# A minibinder against a Streptomyces anti-sigma factor antagonist

The binder covers an exposed β-strand edge on an anti-sigma factor antagonist from Streptomyces, together with a neighbouring helical surface of hydrophobic side chains and arginines and part of the target's N-terminus.

Target sequence: MFDDRPAFGVRVHALGGVTVAEIAGELDIFAAGRIVARLDFLVQARCPDLILDLRPVTFLDCAGLSLLCRLRNRVLERDGRLRLVIDDPRFVRLLRMVRLDDAFEVLEDLTPAIAGVADPVVGGSGDGFA

Starting binder, 89 residues: SNVEVELEVERKGDDLTFNITVNALGKRFEFKILPLGPLVVALIERADPGATVAFRREGDEVTIQIELQGRTIIVRLNLRRKTVVAVIQ

Structure prediction before any mutation:
């Protein structure tokens, strides 16, 4: 019998207009049950923009993967954007193996999200020297 | 007891895959455990639709709990020793 709660944590912060949720520890059926309502709240508004940072995750099972898919569906229903931060290429290969490679927008770190927020060069985007 | 378990460890380059087959109560289960650096991923490749499967990790040990037909099957995999045991309660 599984009797204890695995160590896990969720830290939420803002990066410009983007919500970042960092998940640490074991993303299993217990963690999924604990955080589903919190994640639903974070994407409750119209056009949510959420980054889920999975780099601190140490265990993932089918329940954890189902949570990710559920979250994606919630975000898309609200015309939002979901990005995952995964820096281990083995994890990216796992997504391909379970045929989820096209389901998620994957970042290696937060740099592209920071660059997009603080990129005034696109103030003249395709019209700069066009 | 009436539970059989087999472990096949596949190596492709630096990647290991632990393939676990469990036969119990006339049903066959297949699991894949993938240690990806510090991350461990547990997948169900085959399971009876009447069963409930849960995974737990504690260090180098992964536990698979299968609830089927009012019975509980516990499978314990040790990733470091590359061993598996199973019991039915």
């Amino acid at each position: 019998m599984f009797d204890d709660r695995p160590a896990f944590g969720v830290r939420v912060h803002a990066l410009g207009g983007v919500t970042v949720a960092e998940i640490a520890g074991e993303l299993d059926i217990f963690a999924a049950g604990r955080i589903v309502a919190r994640l639903d709240f974070l994407v409750q508004a119209r056009c949510p923009d959420l980054i889920l940072d999975l780099r601190p995750v140490t265990f993932l099972d089918c329940a954890g993967l189902s949570l990710l898919c559920r979250l994606r569906n919630r975000v898309l229903e609200r015309d939002g954007r979901l990005r995952l931060v995964i820096d281990d290429p083995r994890f990216v290969r796992l997504l391909r193996m379970v045929r989820l490679d096209d389901a998620f927008e994957v970042l290696e770190d937060l740099t592209p999200a920071i660059a997009g927020v603080a990129d005034p060069v696109v103030g003249g985007s395709g019209d700069g020297f066009a | 007891s009436n539970v059989e378990v087999e472990l096949e460890v596949e190596r492709k380059g630096d990647d290991l895959t632990f393939n676990i087959t469990v036969n119990a109560l006339g049903k066959r289960f297949e699991f894949k455990i993938l240690p990806l650096g510090p991350l461990v991923v547990a997948l169900i490749e085959r399971a009876d639709p009447g069963a409930t499967v849960a995974f737990r990790r504690e260090g180098d040990e992964v536990t698979i709990q299968i609830e089927l037909q009012g019975r509980t099957i516990i499978v314990r995999l040790n990733l470091r020793r590359k061993t598996v045991v199973a019991v039915i309660q």

In the starting design, binder strand 4 pairs with the target's edge through backbone hydrogen bonds to target T58 and L60. Binder strands 2 and 3 meet the helix carrying target R90, R93, L94 and M97, while strands 5 and 6 reach target F2. All structures and outcomes here are computed predictions, and no binding has been measured. Every mutation is in the binder, and each candidate is built on, and compared with, the best design so far.

## The helical surface and the paired strand

The L34Y variant, written L34->Y, is predicted to bind more strongly than the starting design. On binder strand 3, leucine touches only target M97, whereas tyrosine lies against both L94 and M97. The larger ring plausibly covers this hydrophobic patch better while leaving a polar tip for water. Binder A54, T63 and Q65 lose their packing against target F2, but the net result is favourable and Y34 is carried forward.

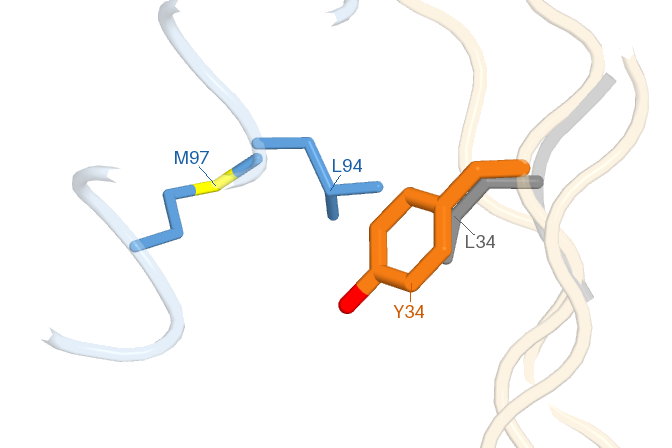
L34->Y is shown beside target L94 and M97, with the old side chain in gray, the new one in orange and target residues in blue. These views use one predicted model apiece and draw its polar contacts as dashes; the discussion ignores those that don't recur across predictions.

K12->D + Y34->L is expected to make the binder less potent than the best design so far. Position 12, on strand 1, has no persistent target contact as either residue, and the restored leucine now reaches both target L94 and M97. The contacts therefore do not explain the decline, although it agrees with the earlier preference for tyrosine.

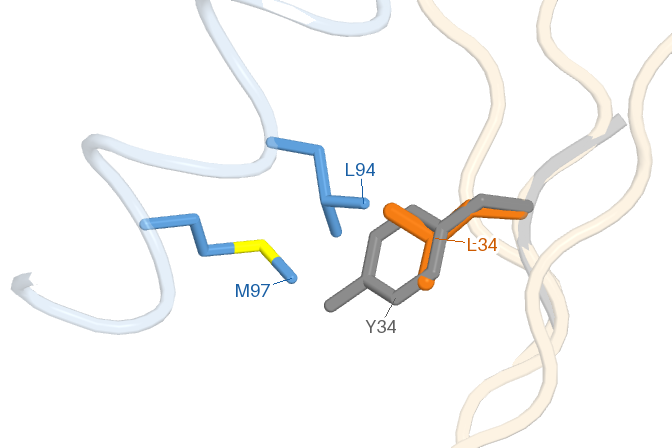
Y34->L is shown with target L94 and M97.

Following Y34->F + L39->I, the binder is predicted to hold the target less tightly. Phenylalanine lacks the hydroxyl but stays against target L94 and M97. On strand 4, isoleucine keeps leucine's contacts with target V57, T58 and F91 but loses F59. Branching closer to the backbone may fit this site less well, though either mutation could be responsible.

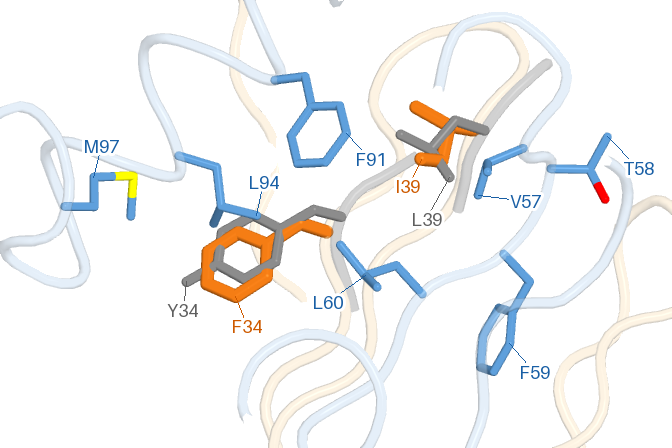
L39->I and Y34->F are shown among target V57, T58, F59, F91, L94 and M97.

The V40->N variant is expected to show far weaker binding than the best design so far. Binder V40 sits in the paired strand, with backbone hydrogen bonds to target T58 and L60 and its side chain against F59. The mutant cannot be placed reliably on the target, so its contacts are unknown. Asparagine is polar and a poorer strand former than valine, which may undermine both packing and pairing.

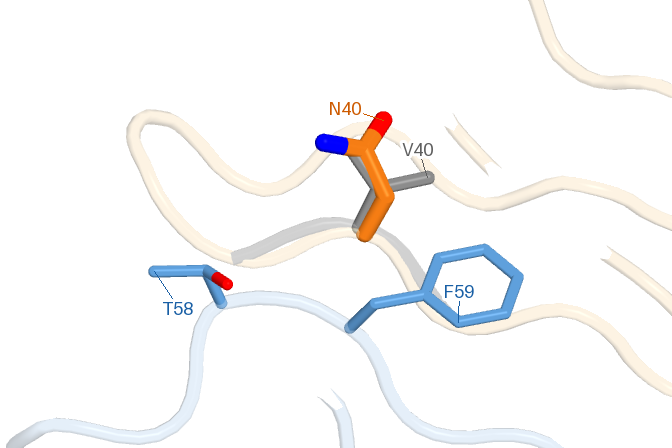
V40->N is shown with target T58 and F59.

## The flanks of the paired strand

D15->E + E58->R is predicted to make the binder more potent. On strand 2, the longer glutamate preserves the salt bridge to target R93 and also lies against R90. On strand 5, arginine replaces a glutamate that had no stable partner and forms a salt bridge with target E26. Both residues complement nearby target charges, and binder A54 and T63 regain contact with the target's N-terminus. The contributions cannot be separated, and both mutations are kept.

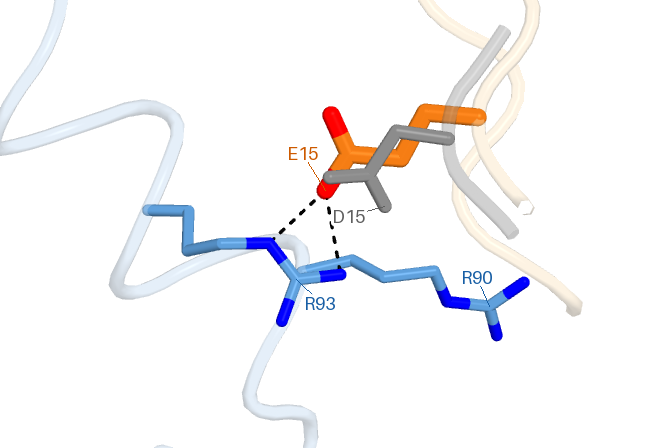
D15->E is shown with target R90 and R93.

Following A42->I + F55->Y, modelled binding is much weaker. Isoleucine on strand 4 touches target D61 as well as F59, but of alanine's backbone hydrogen bonds to target L60 and C62, only that to L60 survives. Tyrosine on strand 5 retains the contacts with target F59 and D61 and adds a backbone hydrogen bond with target R5, while binder R58 gains a salt bridge to target D4. These additions do not rescue the pair. Extra bulk may distort the strand pairing, although neither mutation is tested alone.

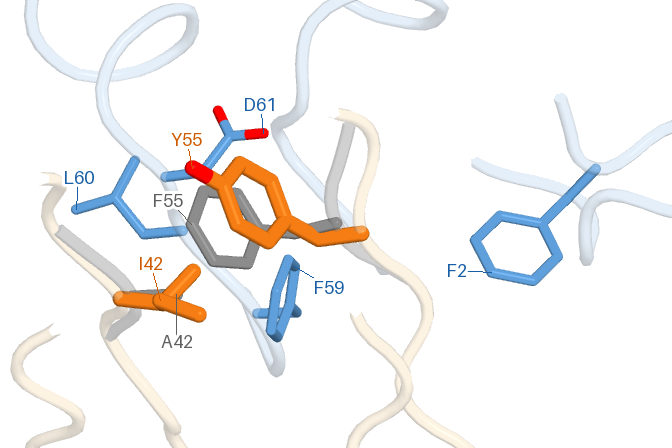
A42->I and F55->Y are shown with target F2, F59, L60 and D61.

The L36->R + R58->L variant is predicted to bind far more weakly than the best design so far. Binder L36, on strand 3, rests against target R90 and F91; arginine keeps only R90, bringing like charges together. Leucine at position 58 gives up the salt bridge to target E26, and binder A54 loses target M1 and F2. Poorer hydrophobic packing and poorer charge matching could both contribute.

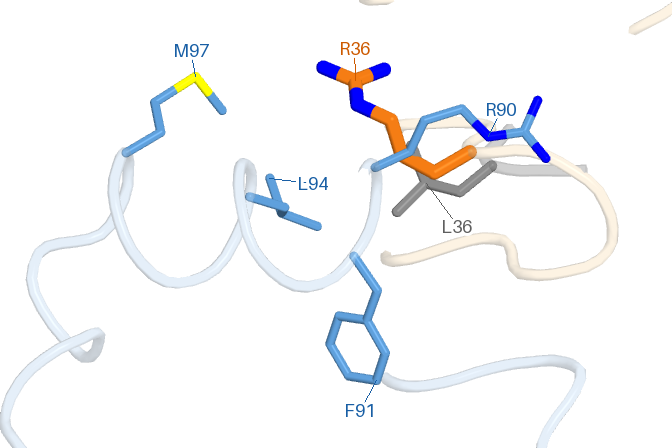
L36->R is shown with target R90, F91, L94 and M97.

Y34->M + Q65->R is expected to render the binder less potent. Methionine still meets target L94 and M97. On strand 6, arginine stays against target M1 and F2 but lacks glutamine's hydrogen bond to the M1 backbone. Elsewhere, binder R58 gains a hydrogen bond to the backbone of target D4, while binder L36 loses target F91 and binder A54 loses target F2. The cost may be spread over several small changes.

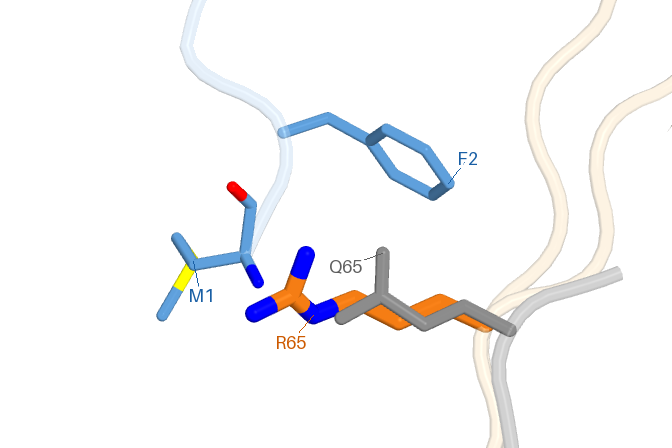
Q65->R is shown with target M1 and F2.

Following L36->H + V62->Y, the binder is predicted to bind much less tightly. Beforehand, binder L36 contacts target R90 and F91, and binder V62, on strand 6, only grazes target F59. The new complex is too uncertain for its contacts to be read. Histidine may be too polar for the leucine site, or tyrosine too large for the valine site.

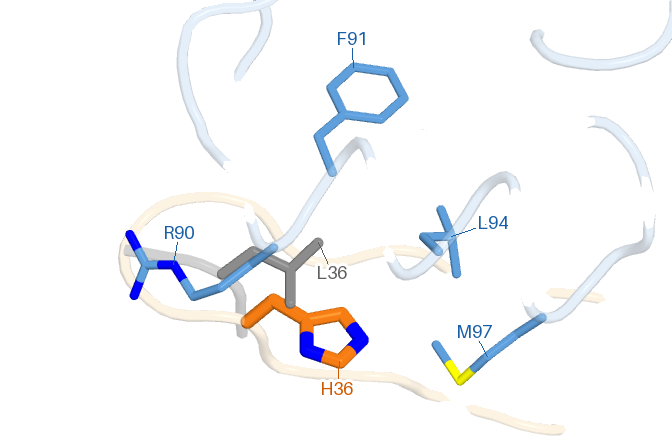
L36->H is shown with target R90, F91, L94 and M97.

The P35->K + R57->K variant is expected to show stronger binding than the best design so far. Position 35, on strand 3, has no lasting target contact before or after. On strand 5, lysine remains against target F59 but lacks arginine's hydrogen bond to the backbone of target T58. Binder D14 gains a salt bridge to target R90, while binder R58 loses its bridge to target E26 and binder A54 loses target M1. This exchange does not clearly explain the gain; removing a proline may let strand 3 settle more favourably. Both mutations are carried forward.

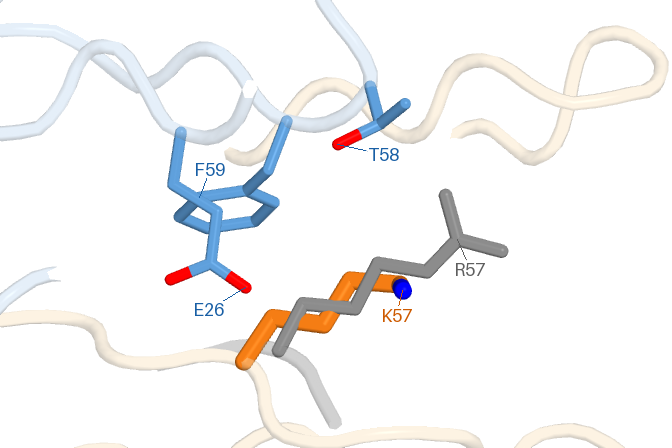
R57->K is shown with target E26, T58 and F59.

## The binder's ends and the approach to the paired strand

I88->E is predicted to leave the binder about as potent as the best design so far. Neither residue makes a sustained target contact from this position on strand 8, which probably explains why the new charge is tolerated. The mutation is not adopted.

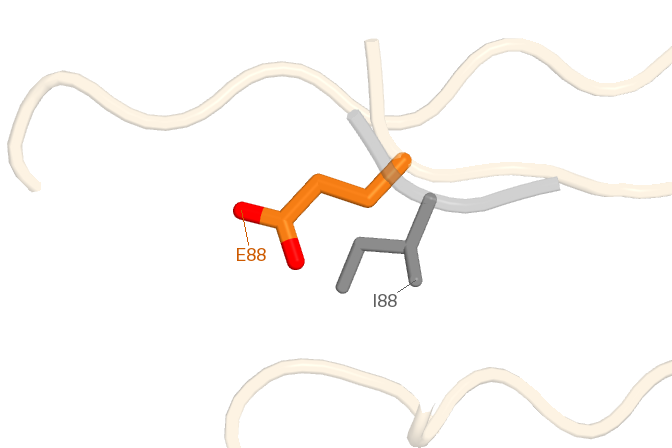
I88->E is shown, with no target residue near enough to be drawn.

Following P38->N, the binder is expected to bind about as tightly as before. Proline, in the loop leading into strand 4, only brushes target T58 and R90, and asparagine brushes T58 alone. Binder L36 also loses target L94, at no evident cost. The proline ring appears dispensable here, but with no gain, P38 stays.

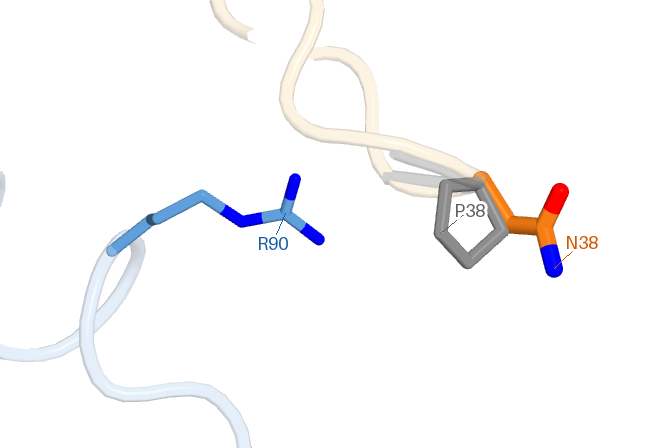
P38->N is shown with target R90.

The L39->P variant is predicted to show weaker binding than the best design so far. Leucine spans target V57, T58, F59 and F91, whereas proline reaches only F91. A new backbone hydrogen bond from binder L36 to target R90 does not compensate. Like isoleucine earlier, proline loses F59, suggesting that leucine's reach helps it link the target's strand edge and helix.

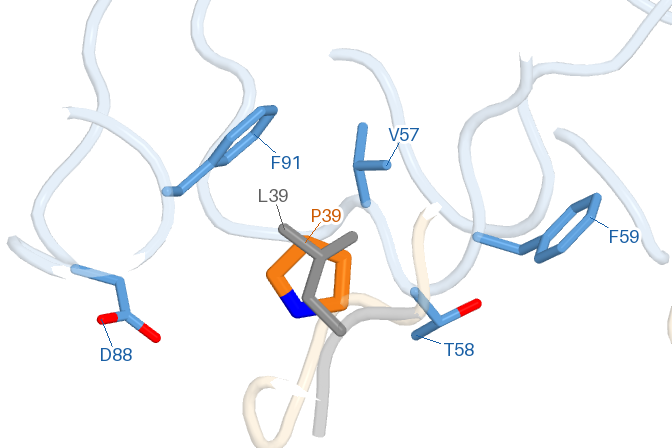
L39->P is shown with target V57, T58, F59, D88 and F91.

G37->Q leaves the binder's computed potency about the same. This loop glycine makes only marginal contact with target R90. With glutamine, both position 37 and binder L36 form backbone hydrogen bonds to R90, but L36 loses target L94. The polar gains may offset the lost packing, and G37 is retained.

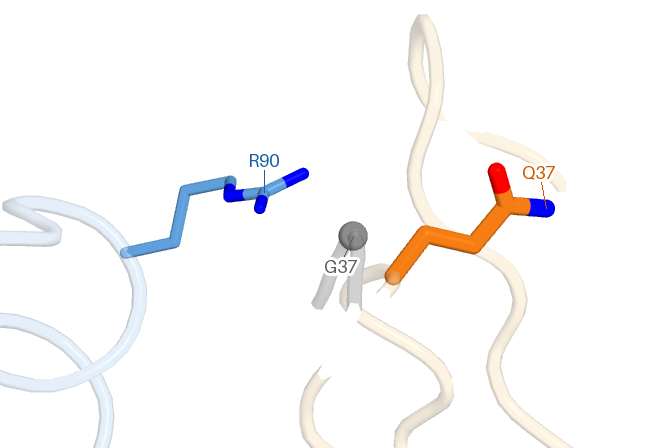
G37->Q is shown with target R90.

Following S1->P + D48->P, predicted binding is on par with the best design so far. One position is the binder's N-terminus and the other lies in a loop, and neither engages the target consistently before or after. Proline seems acceptable at these sites outside the strands, but neither mutation is kept.

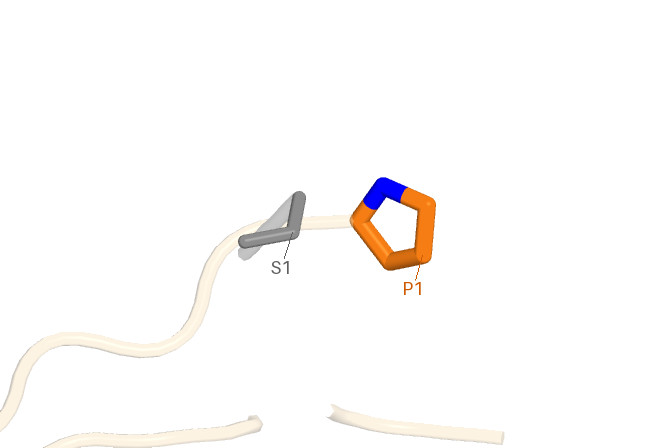
S1->P is shown with the old binder laid onto the new pose and no target residue near enough to be drawn.

## Contacts with the target's helices and N-terminus

The D14->W + Y34->F variant is expected to bind more weakly than the best design so far. Tryptophan removes the salt bridge between the binder's loop and target R90 and finds no stable contact in return. Phenylalanine again keeps target L94 and M97. The lost charge pair is a plausible cause, but both candidates containing F34 decline, so the tyrosine hydroxyl may also matter.

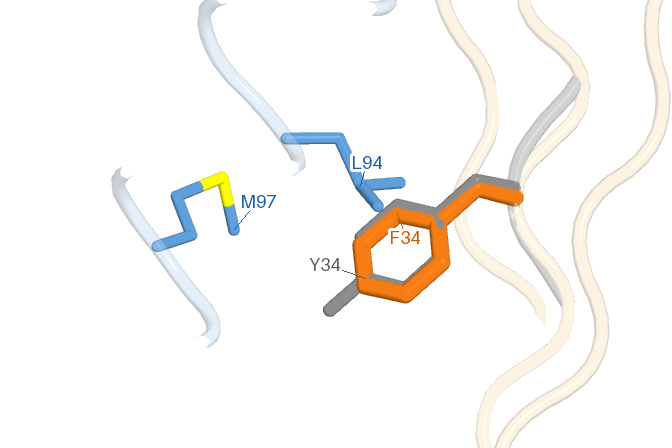
Y34->F is shown with target L94 and M97.

R56->P is predicted to render the binder far less potent. Arginine on strand 5 lies against target F2 and F30, aromatic rings that suit its long chain and flat, charged tip. Proline holds neither, and new packing of binder D14 against target R90 does not make up for this. Proline also lacks a backbone NH and may disrupt the binder's sheet, so the loss could reflect the fold as well as the contacts.

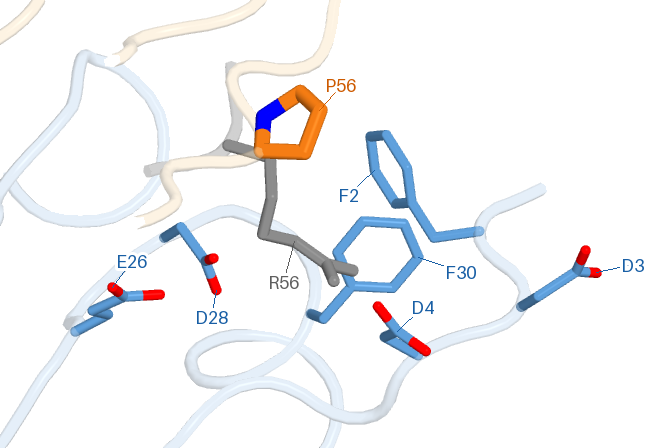
R56->P is shown with target F2, D3, D4, E26, D28 and F30.

## The interface as a whole

The best design overall carries D15->E + L34->Y + P35->K + R57->K + E58->R. It is predicted to bind far more strongly than the starting design, and its interface is modelled with confidence.

Final sequence: SNVEVELEVERKGDELTFNITVNALGKRFEFKIYKLGPLVVALIERADPGATVAFRKRGDEVTIQIELQGRTIIVRLNLRRKTVVAVIQ

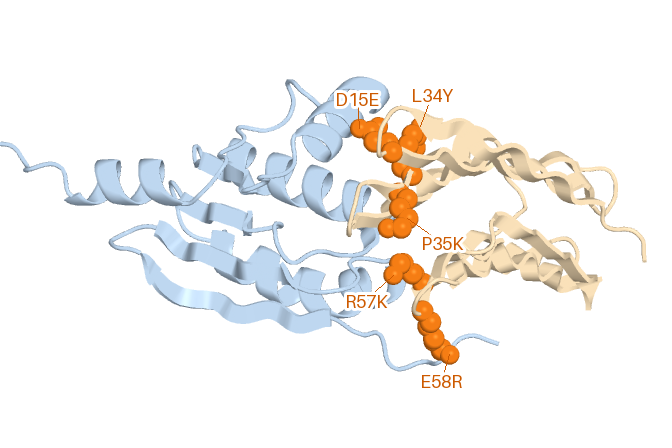
The whole final complex is shown with the target in pale blue, the binder in pale orange and side chains that differ from the start as orange spheres.

The predictions favor a hydrophobic binder strand, residues 39 to 44, whose backbone pairs with target T58, L60 and C62. Within it they favor leucine at 39, spanning target F59 and F91, and valine at 40. A small residue at 42 also appears preferable, though that evidence comes from a double mutation.

Against the target's helical surface, they favor tyrosine at binder position 34, over target L94 and M97, and probably leucine at 36. Acidic residues at binder positions 14 and 15 complement target R90 and R93, although neither is tested alone. On strand 5, the favored design sets R56 against target F2 and F30, with binder F55 and K57 against target F59.

The predictions disfavor proline at binder positions 39 and 56, asparagine at 40 and, less certainly, arginine or histidine at 36. Mutations at positions 1, 37, 38, 48 and 88 make little difference. Overall, they favor preserving the strand pairing and its surrounding hydrophobic packing, since an added hydrogen bond or salt bridge does not reliably improve modelled binding.